# Substitutions in a minibinder against 6-carboxy-5,6,7,8-tetrahydropterin synthase

The target is 6-carboxy-5,6,7,8-tetrahydropterin synthase from Magnetococcales.

Target sequence: MKIARMFKFESAHRLPYHDGKCHRLHGHSYRLEMIFSGTVRQPDEKDPQSGFVADFGIVNDLVKEQLIDRYLDHRDLNASVPGIPYTSAEYLSAWIVGWCMRELEGHPQLGDLKIERVRVWETINAWAEADRQDAEGMNFHV

Starting binder sequence: NEIIEAVKKALKENEEYADYVNAEITDVKIEEYDDHKMVVVIFKKGGKLYKFFFIYYKEDGEADFIGAKDADDQ

Co-folded model of the target and the binder:
Amino acid sequence: MKIARMFKFESAHRLPYHDGKCHRLHGHSYRLEMIFSGTVRQPDEKDPQSGFVADFGIVNDLVKEQLIDRYLDHRDLNASVPGIPYTSAEYLSAWIVGWCMRELEGHPQLGDLKIERVRVWETINAWAEADRQDAEGMNFHV
Amino acid sequence: NEIIEAVKKALKENEEYADYVNAEITDVKIEEYDDHKMVVVIFKKGGKLYKFFFIYYKEDGEADFIGAKDADDQ
Repeated sequence: MKIARMFKFESAHRLPYHDGKCHRLHGHSYRLEMIFSGTVRQPDEKDPQSGFVADFGIVNDLVKEQLIDRYLDHRDLNASVPGIPYTSAEYLSAWIVGWCMRELEGHPQLGDLKIERVRVWETINAWAEADRQDAEGMNFHV
Repeated sequence: NEIIEAVKKALKENEEYADYVNAEITDVKIEEYDDHKMVVVIFKKGGKLYKFFFIYYKEDGEADFIGAKDADDQ
């Protein structure tokens, strides 16, 4: 079963190898979509997470506090995101998949929750999406 | 101060948010970097609080507006 959560944040970045406008520091209002998979818990009067893959409130609090507020929101991504070699939407989406794999998977409150893919919008019409294979292939040094 | 004047100038140039330039400023948060500052200005308008995000460039003293949201959306 799949579940999704959406987040927003504002950040600055630069692309130093770009020969156009993006090499100068500039900002975006980002949108972040995270798509997870996991097992739906059977109804059980002793289980407060019955019928869920995971509690959205728990997922939301962990992602907001440990990812968005810590590394992304109101930050220069080139300075704030540990181990990211470049701050394009492609790299950022893959880095966030890797963060989920390290920090969310195996969490005692999240059951068997797994990250499947992350989509990052830099504008309303432009996005990059990464899966687990993309994150592994980029081999971020964290 | 130079940072507030720069962010107000940037805000005046935005068609959607120019009306906030004269709203009451209740807080300013600044994070320092080598060649720029990340600036958050909190405006009060109509009894509501709004967060406005800017980049301030040390090189030329200019600012760019990034985005805004209701303070309740934090």

All structures and binding effects are predictions drawn from computer-generated interfaces, not measurements.

## V40Q and Q74D

In the starting binder, V40 on strand 2 rests against target H74, while loop residue Q74 grazes target K64. The double mutant is predicted to bind about as well as the start. Its pose is uncertain, so contacts cannot explain the result, and the starting sequence remains the working design.

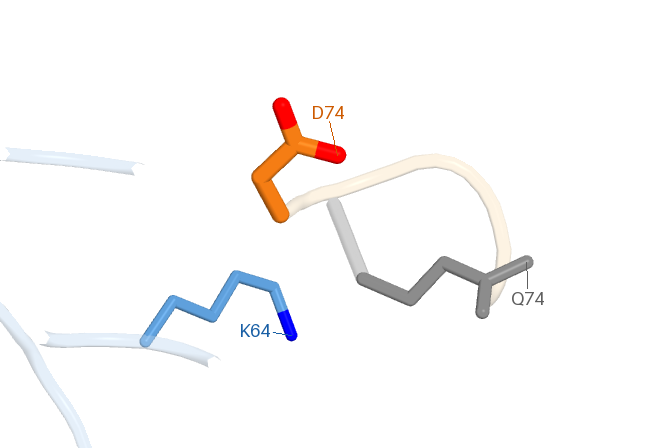
Q74D near target K64, with the mutant laid onto the earlier pose, the old side chain in gray, the new in orange and the target in blue. Dashes in these pictures mark polar contacts in a single prediction; the description keeps to bonds found in a majority of the models.

## Y33R and Y57G

Binder Y33 lies against target D76 and A79, and binder Y57 against target R24 and L25; they also hydrogen-bond to the backbones of D76 and L25, respectively. Replacing both weakens predicted affinity. No reliable pose emerges, although the loss of aromatic packing and hydrogen bonds is a plausible cause.

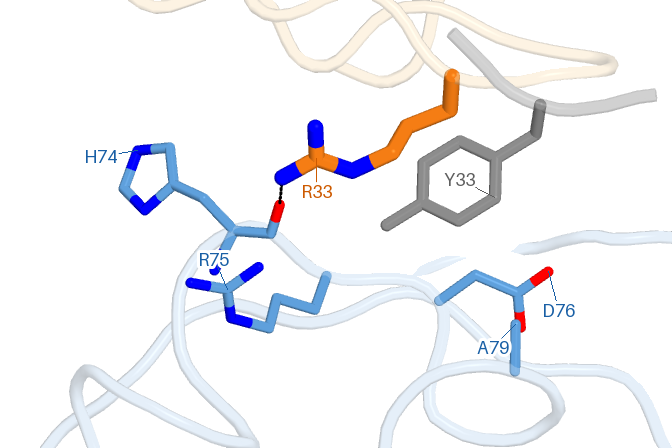
Y33R beside target H74, R75, D76 and A79.

## I55L and K69M

Binder I55 on strand 3 contacts target A12, L25 and H26, and binder K69 on strand 4 forms salt bridges with target E10 and D73. Modelled binding after these substitutions is essentially unchanged, and neither is kept. Leucine preserves the packing partners of isoleucine. Methionine gives up the salt bridges but leans on target E10, which may partly compensate.

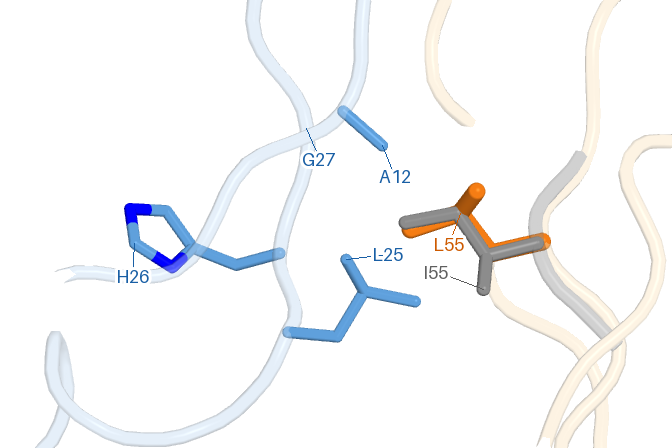
I55L among target A12, L25, H26 and G27.

## F53I

Binder F53 on strand 3 sits against target E10 and H74. Isoleucine here renders the binder far more potent in the prediction, and the mutant becomes the working design. I53 keeps both partners, while binder K51 gains a salt bridge with target D73. Removing the bulky ring may let the strand settle against the target and bring those charges together.

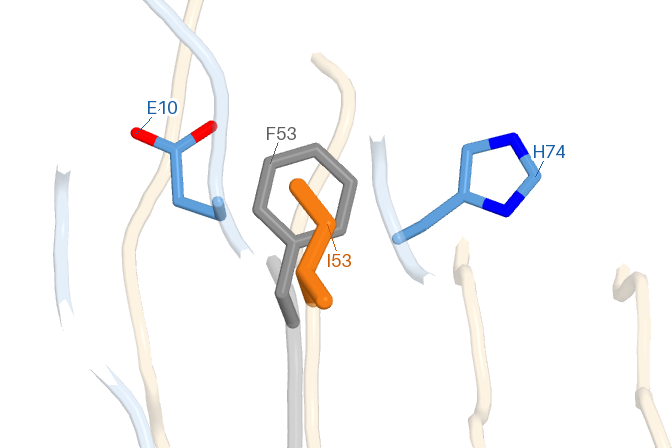
F53I with target E10 and H74.

## D35R

Binder D35, in a loop, forms a salt bridge with target R14. The arginine mutant shows a loss in computed affinity and is set aside. R35 finds no lasting partner, probably because the substitution replaces an attractive charge pair with two positive side chains.

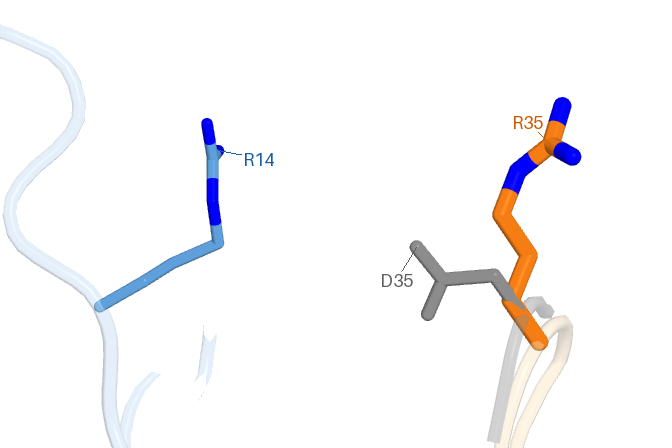
D35R near target R14.

## K69R and Q74N

In the working design, K69 pairs with target E10 and D73, while the terminal Q74 has no stable target contact. This mutant is predicted to bind better, and both substitutions are carried forward. R69 retains the salt bridges and adds packing against target E10. Binder N74 hydrogen-bonds to the backbone of target K8, and both touches and hydrogen-bonds to target K64. The broader arginine head group, the anchored terminus or both could account for the gain.

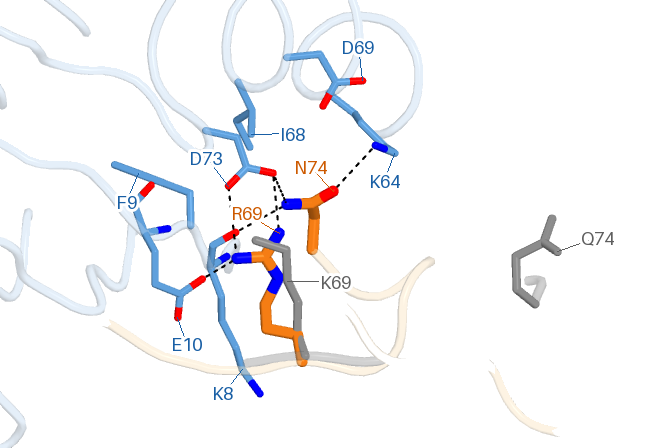
K69R and Q74N with target residues including K8, E10, K64 and D73.

## I53A and D64E

Binder I53 touches target E10 and H74, whereas binder D64 on strand 4 has no consistent partner. The substitutions leave predicted affinity roughly as it is and are not adopted. A53 reaches only target E10, and the bridge from binder K51 to target D73 disappears. E64 hydrogen-bonds to the backbone of target G27, possibly offsetting those losses.

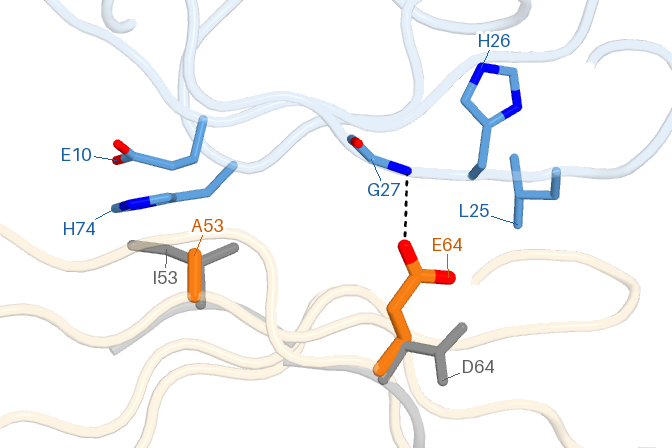
I53A and D64E with target residues including E10, G27 and H74.

## M38N and I53Y

Binder M38 on strand 2 nestles against target A12, H74 and R75, and binder I53 against target E10 and H74. Computed binding after the two substitutions is sharply reduced. N38 trades its packing for a hydrogen bond to the backbone of target H74. Y53 adds contact with target S11, but binder K51 loses its salt bridge and binder Y33 its backbone hydrogen bond. Both the lost methionine packing and the return of a ring at 53 may contribute.

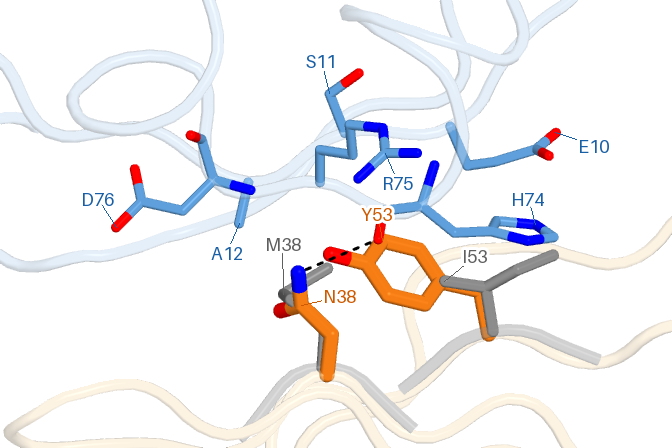
I53Y and M38N with target residues including E10, S11, A12, H74 and R75.

## G67R and N74M

Binder G67 on strand 4 lightly brushes target E10 and S29, and binder N74 hydrogen-bonds to target K8 and K64. The substitutions are predicted to make the binder much less potent. The mutant cannot be placed with confidence. Arginine may crowd a space suited to glycine, and methionine lacks the hydrogen-bonding amide of asparagine, but these effects cannot be separated.

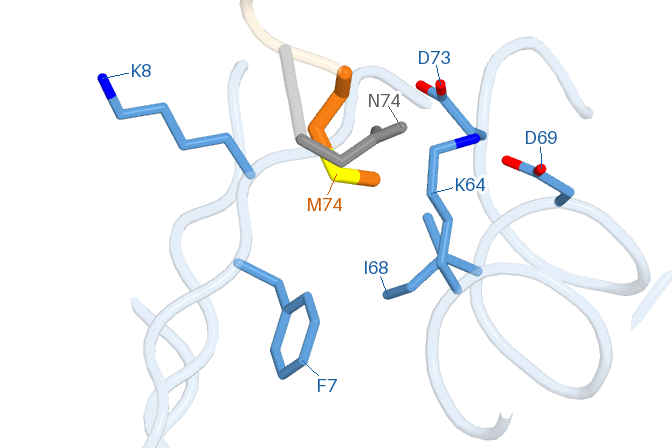
N74M with target residues including F7, K8 and K64.

## D64E

Binder D64, which has no persistent target contact, now changes alone. The mutant shows no appreciable change in computed affinity and is not retained. E64 only skims target L25, H26 and G27, without the hydrogen bond seen alongside I53A, so the longer acid appears to offer little by itself.

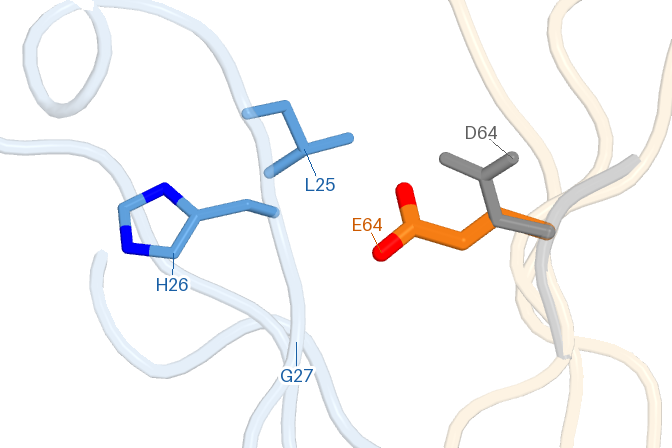
D64E near target L25, H26 and G27.

## I30L

Binder I30 on strand 1 makes no sustained contact with the target. The leucine mutant is expected to bind about equally well, and the working design stands. L30 also lacks a target partner, as might be anticipated for a conservative exchange outside the interface.

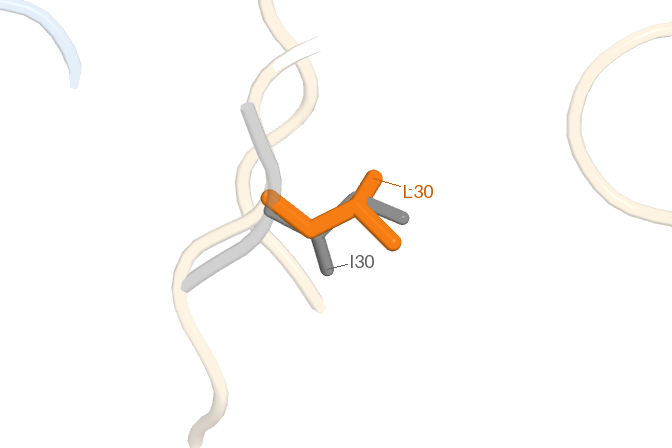
I30L, with no target residue close enough to be drawn.

## Y33R and M38N

Binder Y33 contacts target D76 and A79, and binder M38 contacts target A12, H74 and R75. Substituting both greatly weakens predicted affinity, and no dependable pose results. Each substitution has already appeared in a different unfavorable pair. This suggests that the target surface from H74 to A79 prefers large, mostly nonpolar partners, although neither substitution is tested alone.

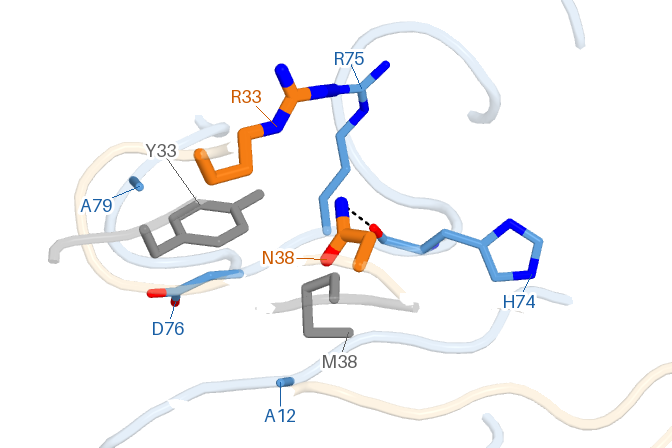
M38N and Y33R with target A12, H74, R75, D76 and A79.

## K51R

Binder K51 on strand 3 forms a salt bridge with target D73. Modelled binding after the change to arginine is reduced, so lysine stays. R51 makes the same bridge, and the contacts do not explain the difference.

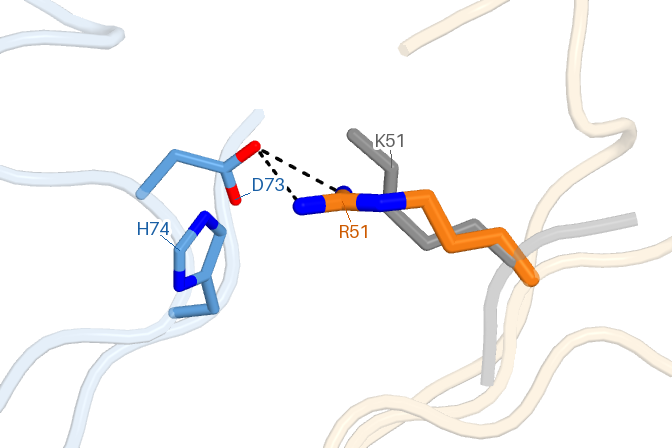
K51R beside target D73 and H74.

## V40A and R69V

Binder V40 touches target H74, and binder R69 pairs with target E10 and D73. Together the substitutions render the binder far less potent in the model, with no trustworthy pose. Valine cannot form salt bridges and may be too short to pack against E10 as methionine and arginine do. A contribution from V40A cannot be excluded.

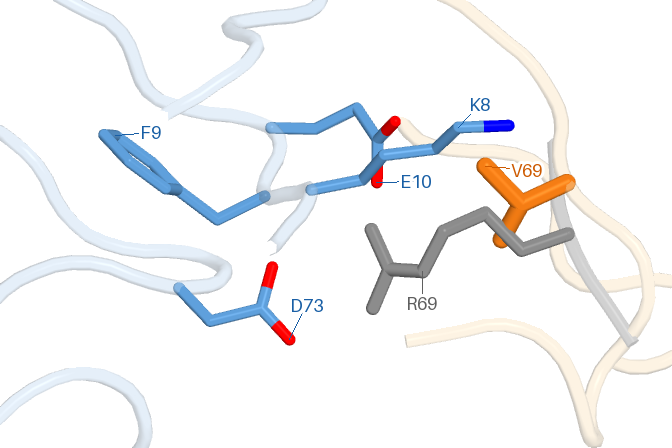
R69V with target K8, F9, E10 and D73.

## V40A and D73E

Binder V40, against target H74, now changes together with the binder's own D73, a loop residue salt-bridged to target K8. The mutant shows a gain in predicted affinity and becomes the working design. A40 still touches target H74, and E73 keeps the bridge while adding packing against K8, perhaps through its longer reach.

Elsewhere, binder K51 gains a hydrogen bond to target H74, binder Y33 meets target R75 and binder N74 meets target F7, while binder Y57 largely lets go of target L25. Neither substitution can be credited alone, but the tolerance of alanine here points to R69V as the likelier liability in the preceding mutant.

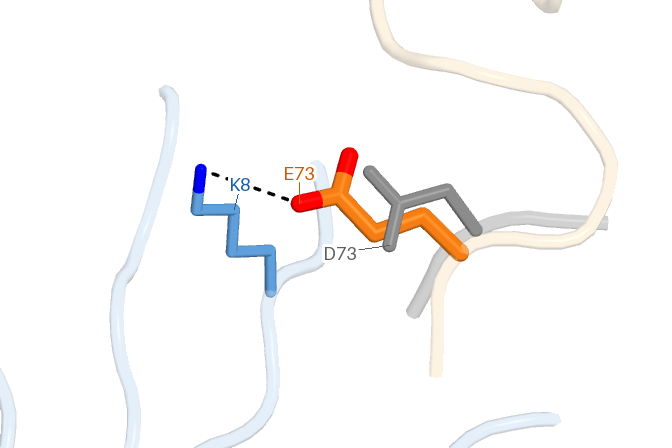
Binder D73E beside target K8.

## I66M and E73L

Binder I66 on strand 4 lies against target E10, G27 and H28, and binder E73 pairs with target K8. This mutant is predicted to bind much worse. M66 exchanges target H28 for S11, L73 has no stable partner, and binder N74 loses a hydrogen bond to the K8 backbone. Removing the acid probably loosens the binder's tail, though altered packing at 66 may also matter.

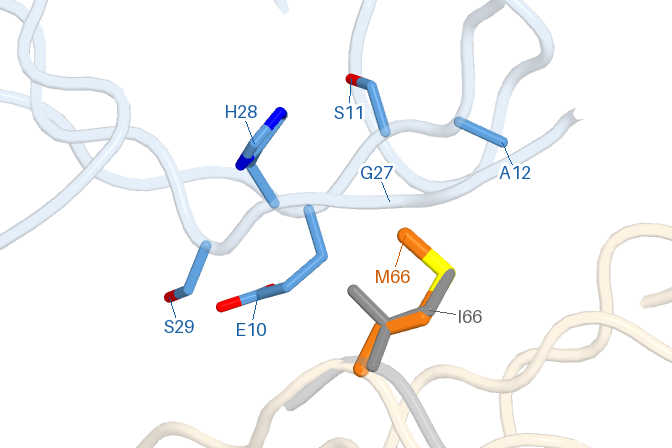
I66M with target residues including E10, S11, G27 and H28.

## K51G and Y57L

Binder K51 forms a salt bridge with target D73 and a hydrogen bond with target H74, while binder Y57 only grazes target L25. The substitutions severely weaken computed affinity and are discarded. G51 loses both interactions, L57 remains marginal, and binder E73 parts from target K8. A new hydrogen bond from binder R69 to target H74 apparently does not compensate. Loss of the lysine is the likelier cause, though it is not isolated.

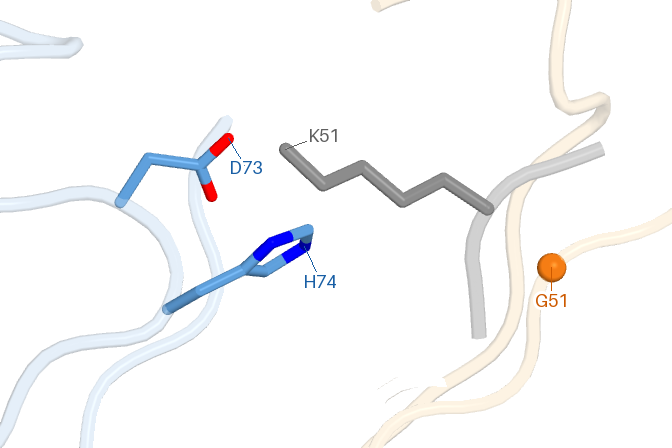
K51G near target D73 and H74.

## The resulting design and the target's preferences

The best design carries V40A, F53I, K69R, D73E and Q74N. It is predicted to bind far better than the start, through a confidently modelled interface.

Final binder sequence: NEIIEAVKKALKENEEYADYVNAEITDVKIEEYDDHKMVAVIFKKGGKLYKFIFIYYKEDGEADFIGARDADEN

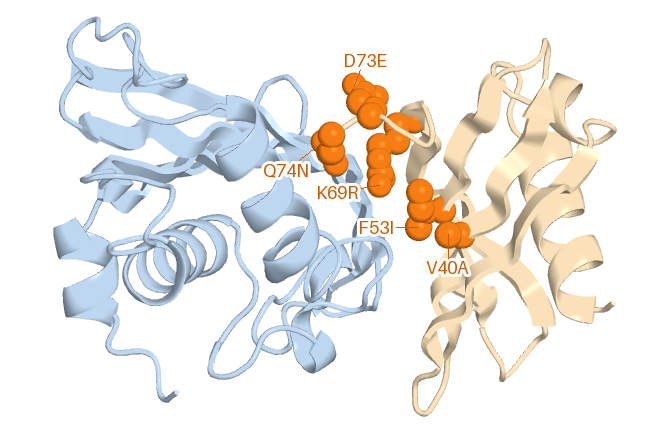
The final complex, with the target in pale blue, the binder in pale orange and side chains that differ from the start as orange spheres.

The predictions favor a nonpolar binder sheet in which M38, A40, I53, I55 and I66 cover target E10, A12, L25 to H28, H74 and R75. The clearest preference is for an aliphatic side chain over an aromatic ring at binder position 53. Paired substitutions suggest keeping methionine at 38 and isoleucine at 66, while 40 accommodates alanine and 55 leucine.

Around this patch, the predictions favor complementary charges: an acid at binder 35 for target R14, lysine at 51 for target D73, arginine at 69 for target E10 and D73, and glutamate at 73 for target K8. Binder Y33 and N74 add packing and hydrogen bonds to the target backbone. Binder E31 and H36 engage target R75 and D76, respectively, but are never varied.

Single substitutions argue against arginine at binder 35 or 51 and phenylalanine at 53. Less directly, the paired predictions discourage arginine at 33 or 67, asparagine at 38, glycine at 51 or 57, valine at 69, and nonpolar replacements at 73 and 74.